Design review of a minibinder against a cyclophilin-like domain

The binder covers a surface of strands and loops on a cyclophilin-like domain-containing protein from Alphaproteobacteria. A tryptophan and a proline sit side by side in one loop, with aromatic, acidic and basic residues around them.

Target sequence: MGSAGCGRAEPSDTPAKADATPPDVGKNRRPTVSTIEIVSGDRRWTARIDDTPAARDFLAQLPLKLTLKDFGGNEKIADLPRRLTREGAPDAITPRAGDVAFYAPWGNLAIFYGHGHHSPGLVPLGRIEGDVSALAGGRPVTVSIDRAATGG

Starting binder sequence: LKKNLTKKEYDKYLIALIDSPYADELTDYIKEKAGDEYGGGSYSEKQWKKIAKIMVEFIELKKKQ

The predicted pose of the binder on its target:
């Protein structure tokens, strides 16, 4: 009879094994979080990439070398070699500085260094960690993009 | 087709065209006509209205073919 009040630390919801060696990750069900690096000369940005169908499609295309051009004074863009799925993506987002996204209508990667407008078809992929101000300005930026080692 | 689409109409036609066999041709046409205003991930009202007019031109050209 499982009516022991707040003793829900009992068998139904407490498979906590804090005292044992951490479980082998081969059985985990945690979202897989990936990190990418974006490099241009001596400049380096790190981005955390979501665990979504679109983000996985994006990661599968790396490594990439892209020439990012400015668009609208708030983002840098380049076409991707292959379009990403829109499966499970929100209908729209309002991008903010640091957002890494895919604009489905034209098939381009968009990296925001400023705030943008509510944008149907803009698919979130992840976010730049840290300052993005070095991406500002009208000059194209040639970058190499690749996955970083997960967890080090 | 109206030359002055509403935002809802623009979004609807845009999505329909990118899901159609004309997606690559549309992209090429818009790139040619819009130049630096092509691409991107976030559009101001001025920007999407310019793209909308070009998209309407594309649709009208395909109707004549």
């Amino acid at each position: 009879m499982g009516s022991a009040g707040c003793g829900r630390a009992e068998p139904s919801d407490t498979p906590a094994k804090a005292d044992a060696t951490p479980p082998d990750v081969g059985k985990n069900r945690r979202p897989t979080v990936s990190t990418i690096e974006i490099v241009s000369g001596d400049r380096r940005w790190t981005a955390r990439i979501d665990d979504t169908p679109a983000a996985r499609d994006f990661l599968a295309q790396l490594p990439l070398k892209l020439t990012l051009k400015d668009f609208g004074g708030n983002e840098k863009i380049a076409d991707l070699p292959r379009r990403l799925t829109r499966e499970g993506a929100p209908d729209a987002i309002t991008p903010r500085a640091g957002d890494v996204a895919f604009y489905a209508p034209w098939g381009n990667l968009a990296i925001f260094y400023g705030h943008g407008h509510h944008s149907p078809g803009l698919v979130p992929l992840g976010r730049i960690e840290g300052d993005v101000s070095a991406l500002a300005g009208g000059r194209p930026v040639t970058v190499s993009i690749d996955r970083a080692a997960t967890g080090g | 087709l109206k030359k002055n689409l509403t935002k809802k109409e623009y979004d609807k036609y845009l999505i329909a065209l990118i899901d159609s066999p004309y997606a690559d041709e549309l992209t090429d046409y818009i790139k040619e006509k819009a130049g630096d205003e092509y691409g991107g991930g976030s559009y101001s009202e001025k920007q999407w209205k310019k793209i909308a007019k070009i998209m309407v031109e594309f649709i009208e050209l395909k109707k004549k073919q």

All structures and binding outcomes described here come from computation, and none is measured.

The binder has 65 residues, so every higher residue number below belongs to the target. At the start, its three helices gather around target Pro105 and Trp106, with helix 1 also reaching Arg86 and Pro120. The loop between helices 2 and 3 runs past target Phe71, Glu75 and Asn108. Each variant is made from, and compared with, the current lead, meaning the best design up to that point.

1. Threonine 27 to glutamate, together with glycine 40 to valine, ranks worse than the starting design. Binder Thr27, in helix 2, only grazes target Arg83, Pro105 and Trp106, while Gly40, in the loop, makes a backbone hydrogen bond to Asn108. The variant has no reliable modelled pose, so its contacts are unknown and the loss cannot be assigned to either edit.

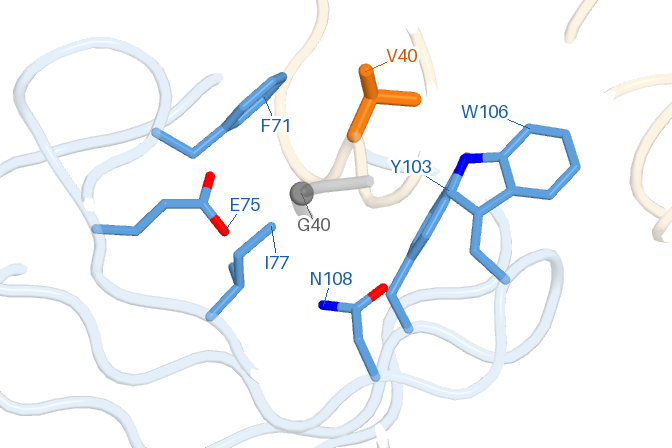
Glycine 40 to valine near target Phe71, Glu75 and Asn108, with the old side chain gray, the new one orange and target residues blue, as in all the close-ups. In every panel, a dashed line is a polar contact in that particular model; some don't hold up in repeat predictions, and the text doesn't count them.

2. Glycine 41 to alanine gives a predicted gain and becomes the current lead. This loop residue keeps its backbone hydrogen bond to target Glu75, gives up the one to Ser119, and now packs against Tyr103 and Leu122. Binder Ser42 trades contacts with Gly116 and His117 for hydrogen bonds to Asn74 and Glu75, and Tyr43 loses its bond to Trp106. The added methyl group probably fills a small hydrophobic recess, and may also steady the loop.

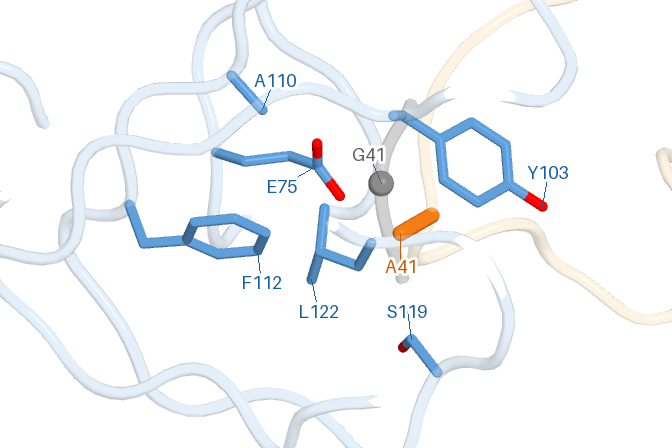
Glycine 41 to alanine, with target Glu75, Tyr103, Ser119 and Leu122.

3. With glycine 39 to isoleucine and alanine 41 to methionine, the modelled interface deteriorates. Ile39, like the glycine before it, makes only glancing contact. Met41 lies against target Tyr103, Phe112 and Leu122 but loses the backbone bond to Glu75, and binder Ser42 loses its bonds to Asn74 and Glu75. Extra bulk may lift the loop off these polar partners, though either edit could be responsible.

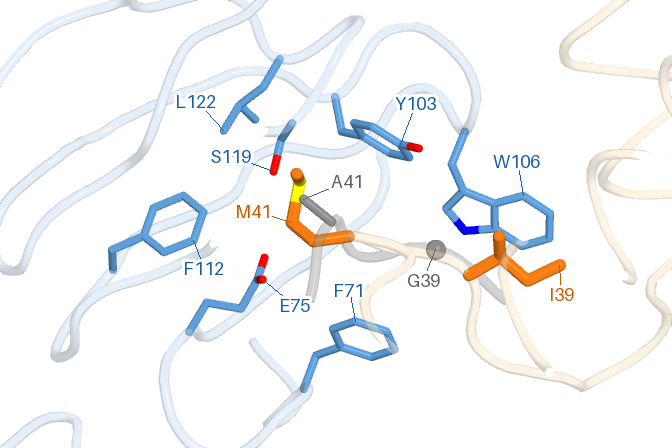
Alanine 41 to methionine and glycine 39 to isoleucine, with target Phe71, Glu75, Tyr103 and Phe112.

4. Isoleucine 18 to arginine brings a large predicted loss. In the current lead, this helix 1 residue rests against target Arg86, Ala104 and Pro105; with arginine there, the model cannot place the binder with confidence. A plausible reason is that the edit removes a hydrophobic contact while putting a positive charge beside Arg86.

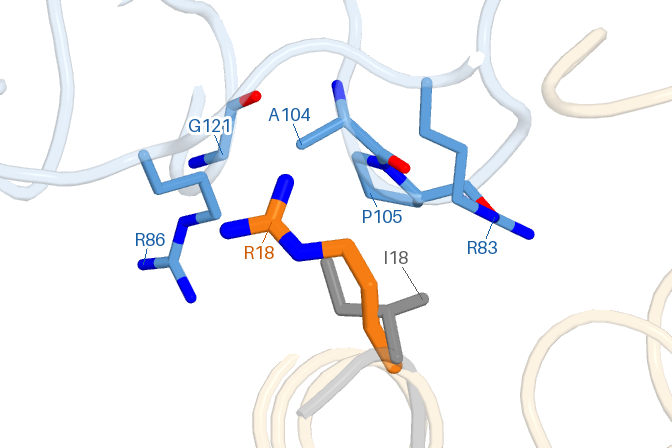
Isoleucine 18 to arginine, laid onto the earlier design's pose, near target Arg83, Arg86, Ala104 and Pro105.

5. Serine 42 to asparagine is disfavored by the calculation. The loop keeps its backbone bond to target Glu75, but serine's side-chain hydrogen bonds to Asn74 and Glu75 give way to packing on Asn74 and a bond to the Gly72 backbone. New contacts between binder Tyr43 and Trp106 do not make up the difference. The short hydroxyl seems to suit this spot better than the longer amide.

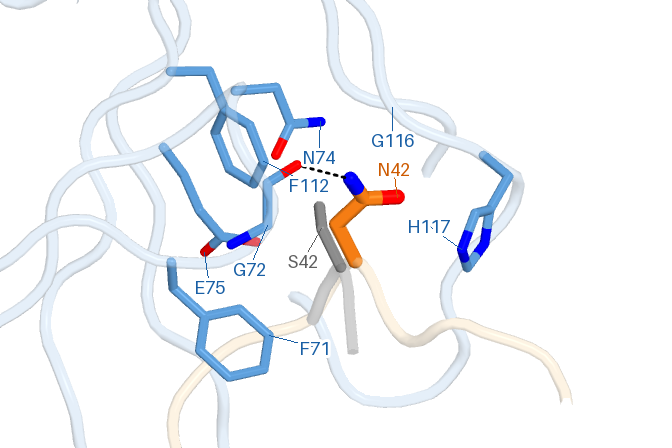
Serine 42 to asparagine, with target Gly72, Asn74 and Glu75.

6. Tyrosine 43 to leucine leaves the ranking essentially unchanged, and the current lead stays. Both side chains pack from the binder loop against target Phe71, which suggests that this contact needs a hydrophobic group but not necessarily an aromatic ring.

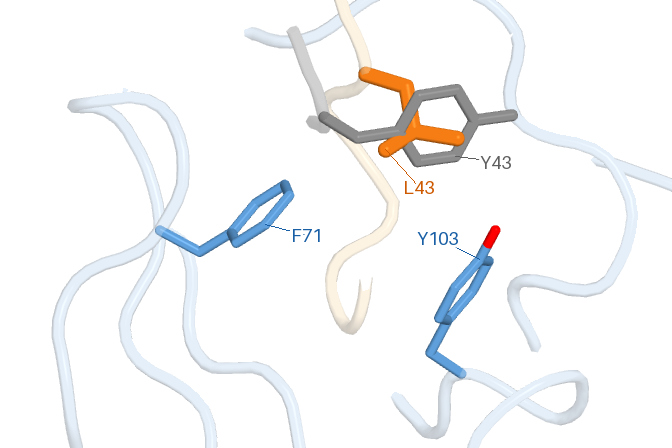
Tyrosine 43 to leucine, beside target Phe71 and Tyr103.

7. Isoleucine 15 to glutamate, paired with glycine 39 to proline, makes the design far less likely to bind, by the model. Binder Ile15, in helix 1, covers target Pro120, and Gly39 passes lightly over Phe71, Trp106 and their neighbors. No dependable pose emerges for the variant. Glutamate could spoil a nonpolar contact and proline could distort the loop, but these effects are not separated.

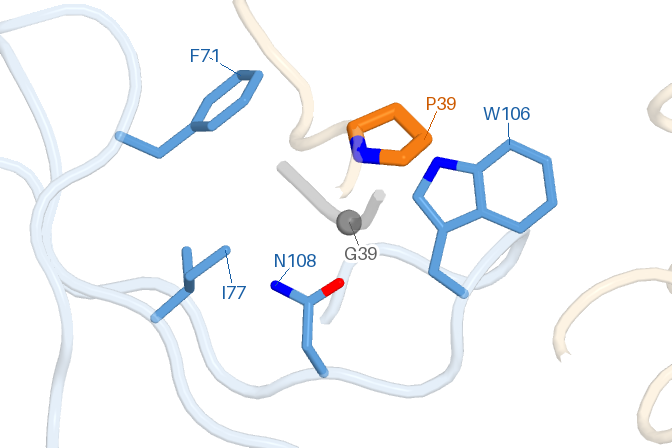
Glycine 39 to proline, with target Phe71, Ile77, Trp106 and Asn108.

8. Tyrosine 43 to tryptophan ranks worse. The larger ring keeps the packing on target Phe71 and adds contact with Trp106, so the contacts do not explain the loss. Touching more of the target does not by itself improve a design.

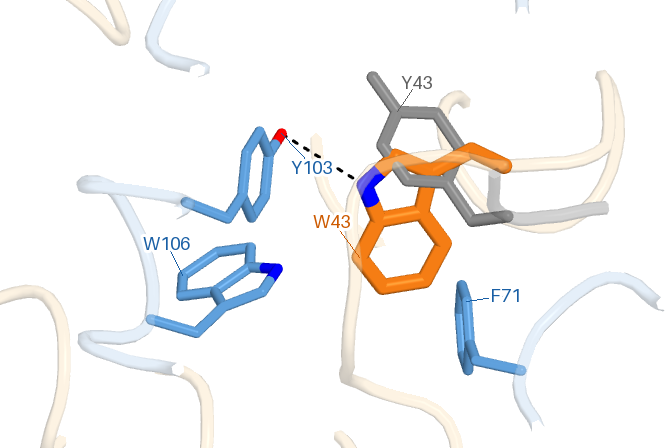
Tyrosine 43 to tryptophan, with target Phe71, Tyr103 and Trp106.

9. Aspartate 19 to histidine is strongly disfavored by the calculation. Binder Asp19 forms a salt bridge from helix 1 to target Arg86, whereas the histidine variant cannot be positioned reliably. The lost charge and the bulkier ring are both possible causes, and this variant alone cannot distinguish them.

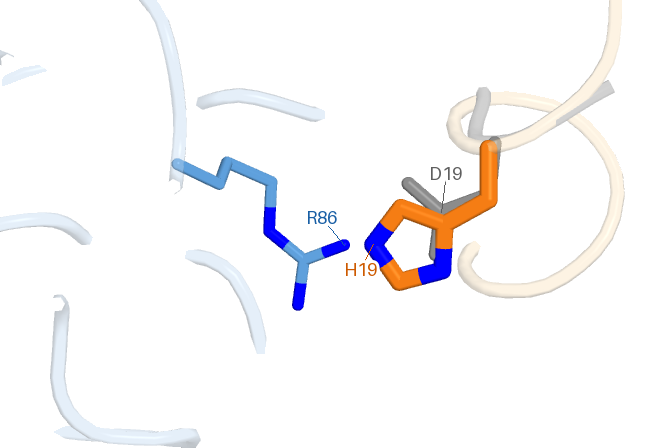
Aspartate 19 to histidine, laid onto the earlier design's pose, beside target Arg86.

10. Combining isoleucine 18 to tyrosine with alanine 41 to histidine produces a large predicted loss. Tyr18 leaves target Pro105 but reaches Arg83, Phe102 and the Leu84 backbone. His41 keeps alanine's contacts, adds a hydrogen bond to Glu75, and extends to Pro95, Phe112 and Ser119. These richer contacts do not account for the result; crowding or burial of polar groups at either site is a possibility.

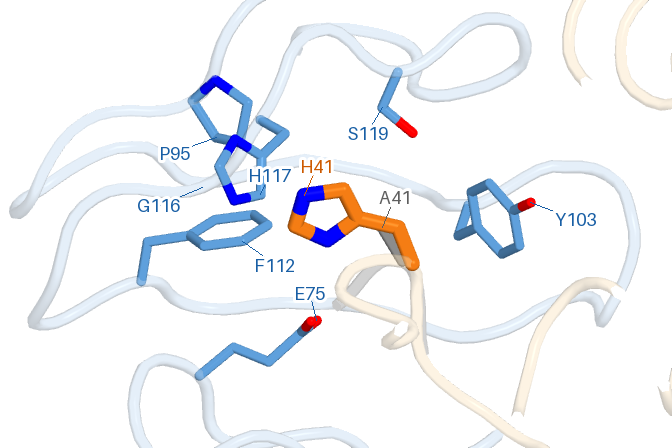
Alanine 41 to histidine, with target Glu75, Pro95, Tyr103 and Phe112.

11. The variant with leucine 14 to tyrosine and glycine 40 to lysine ranks far worse. Binder Leu14, in helix 1, sits on target Pro105 and Trp106, while Gly40 skims Phe71, Glu75, Ile77 and nearby residues. The new pose is too uncertain to interpret. Both edits add bulk close to the target, and either might fail to fit.

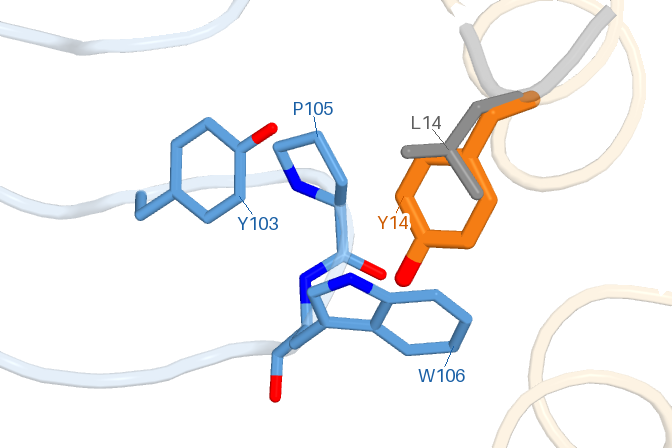
Leucine 14 to tyrosine, laid onto the earlier design's pose, near target Tyr103, Pro105 and Trp106.

12. With isoleucine 30 to phenylalanine, the modelled interface improves greatly, and this variant, which retains Ala41, becomes the current lead. Ile30 in helix 2 packs only on target Trp106, whereas Phe30 spans both Pro105 and Trp106. Binder Ala23 gains packing and a backbone bond with Arg83, and Ala34 meets Trp106 as Ile51 leaves it. Aromatic rings pack well against proline and tryptophan, so fuller coverage of this pair is the likely reason.

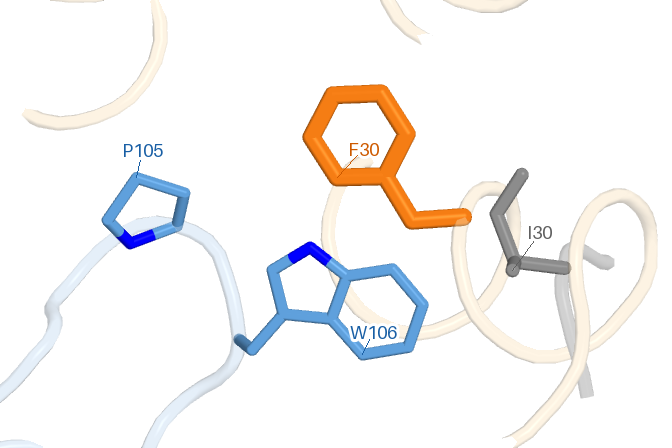
Isoleucine 30 to phenylalanine, with target Pro105 and Trp106.

13. Aspartate 19 to asparagine ranks about level with the current lead and is not adopted. The salt bridge to target Arg86 becomes hydrogen bonds to Arg86 and Asp91. Among other shifts, binder Thr27 and Asp28 engage Arg83 in place of Ala23. A negative charge thus appears dispensable at position 19, hinting that the trouble with histidine in variant 9 lies in its size or bonding geometry.

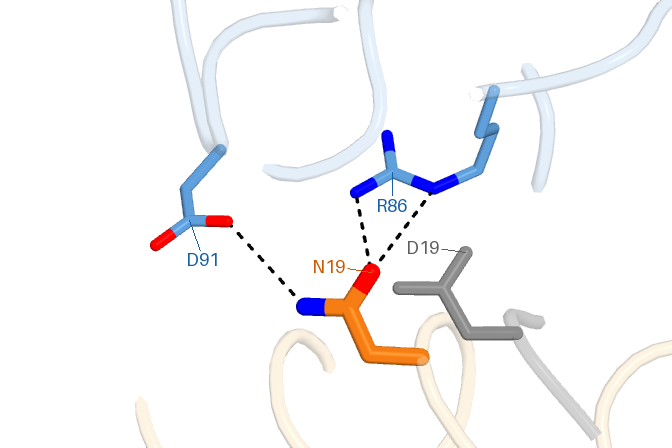
Aspartate 19 to asparagine, with target Arg86 and Asp91.

14. Leucine 14 to phenylalanine leaves the design much less likely to bind, by the model. The ring keeps target Pro105 and reaches Pro120. However, binder Ala23 loses Arg83 and Ala34 loses Trp106, while Ile51 returns to that tryptophan. A larger residue on helix 1 may shift the way helix 2 sits, a reading consistent with the tyrosine in variant 11.

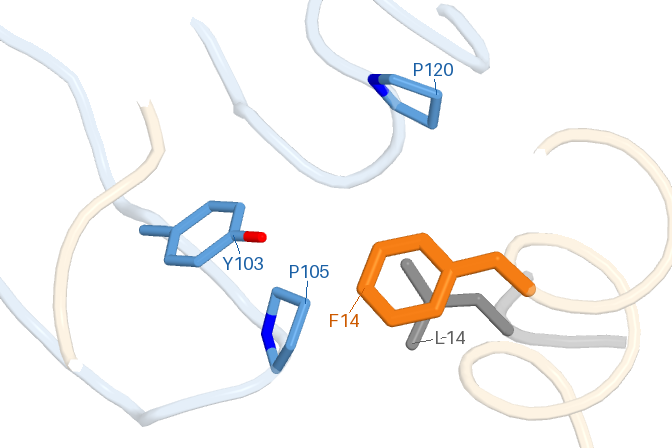
Leucine 14 to phenylalanine, with target Tyr103, Pro105 and Pro120.

15. Lysine 31 to arginine results in a predicted loss. Both residues form a salt bridge from helix 2 to target Asp79, but lysine packs along Trp106, whereas arginine packs on Asp79 and bonds to the Trp106 backbone. Binder Ala34 and Tyr43 also lose contacts with Trp106, and Ala23 loses its bond to Arg83. Since the charge is conserved, the broader guanidinium group may be disturbing the local fit.

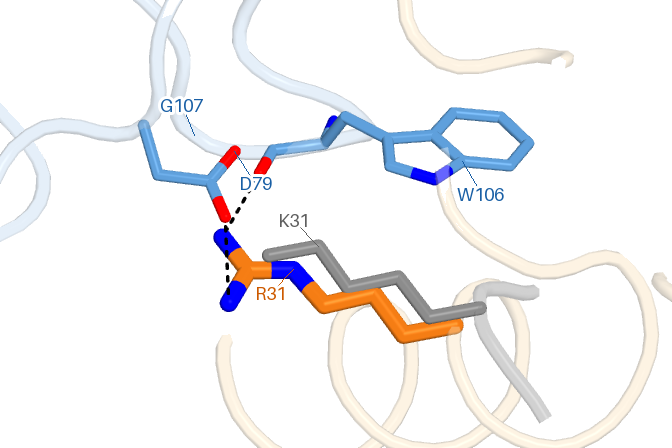
Lysine 31 to arginine, with target Asp79, Trp106 and Gly107.

16. After glycine 40 to leucine, the modelled interface deteriorates. Leu40 packs on target Phe71, which glycine only brushes, but binder Ala41 and Ser42 both lose their backbone bonds to Glu75. The side chain seems to displace the loop. Variants 1 and 11 agree with a preference for glycine here, although each carries a second edit.

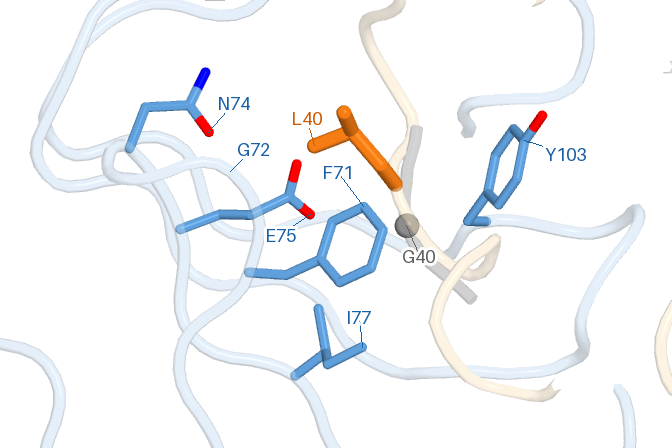
Glycine 40 to leucine, with target Phe71, Asn74 and Glu75.

17. The pairing of aspartate 19 to asparagine with tyrosine 43 to leucine is favored by the calculation and becomes the current lead. Asn19 exchanges the salt bridge to target Arg86 for a hydrogen bond to Asp91. Leu43 keeps Phe71 but lacks the bond to Trp106 that Tyr43 makes in the preceding lead. Binder Asp24 and Thr27 take over from Ala23 at Arg83, and Thr27 bonds to the Ala104 backbone. Each edit is neutral alone, leucine in an earlier lead, so the gain may depend on both, perhaps through a small resettling of helix 2.

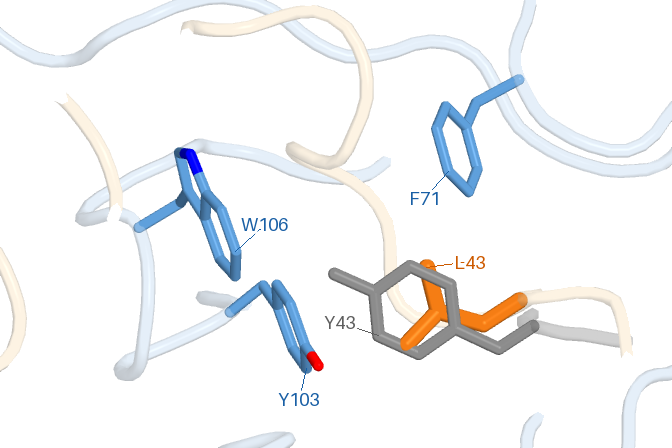
Tyrosine 43 to leucine, with target Phe71, Tyr103 and Trp106.

Variant 17 is the best design overall. It carries aspartate 19 to asparagine, isoleucine 30 to phenylalanine, glycine 41 to alanine and tyrosine 43 to leucine. It ranks far better than the start, and its interface is predicted with confidence.

Final binder sequence: LKKNLTKKEYDKYLIALINSPYADELTDYFKEKAGDEYGGASLSEKQWKKIAKIMVEFIELKKKQ

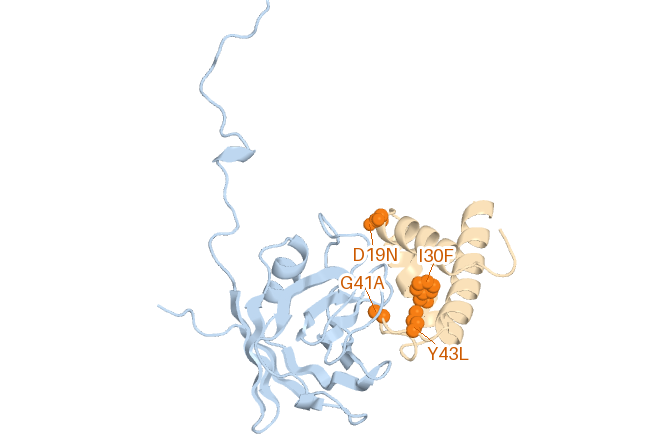
The whole final complex, with the target pale blue, the binder pale orange and the side chains that differ from the start as orange spheres.

The predictions favor a binder that encloses target Pro105 and Trp106 in well-fitted hydrophobic side chains. Phenylalanine at binder position 30 gives the largest predicted gain, supported by Leu14, Thr27, Tyr38 and Ile51. Beside this patch, helix 2 supplies complementary charges: Lys31, preferred over arginine, pairs with target Asp79, while Asp24 and Asp28, neither tested by an edit, pair with Arg83. On helix 1, the best design keeps isoleucines at 15 and 18, against target Pro120 and Arg86 respectively, and a short polar residue, asparagine or aspartate, suits position 19.

In the binder loop, the calculation prefers small residues that preserve the backbone bonds to target Glu75: glycine at 40, alanine at 41 against Tyr103 and Leu122, and serine at 42. Leucine at 43 is enough to cover Phe71.

The predictions argue most strongly against phenylalanine at 14, arginine at 18 and histidine at 19, and also against leucine at 40, asparagine at 42 and tryptophan at 43. Replacing Gly39 or going beyond alanine at 41 looks unfavorable too, though only paired edits support this. Across the site, added bulk tends to rank worse when its new contacts come at the expense of the hydrogen bonds around it.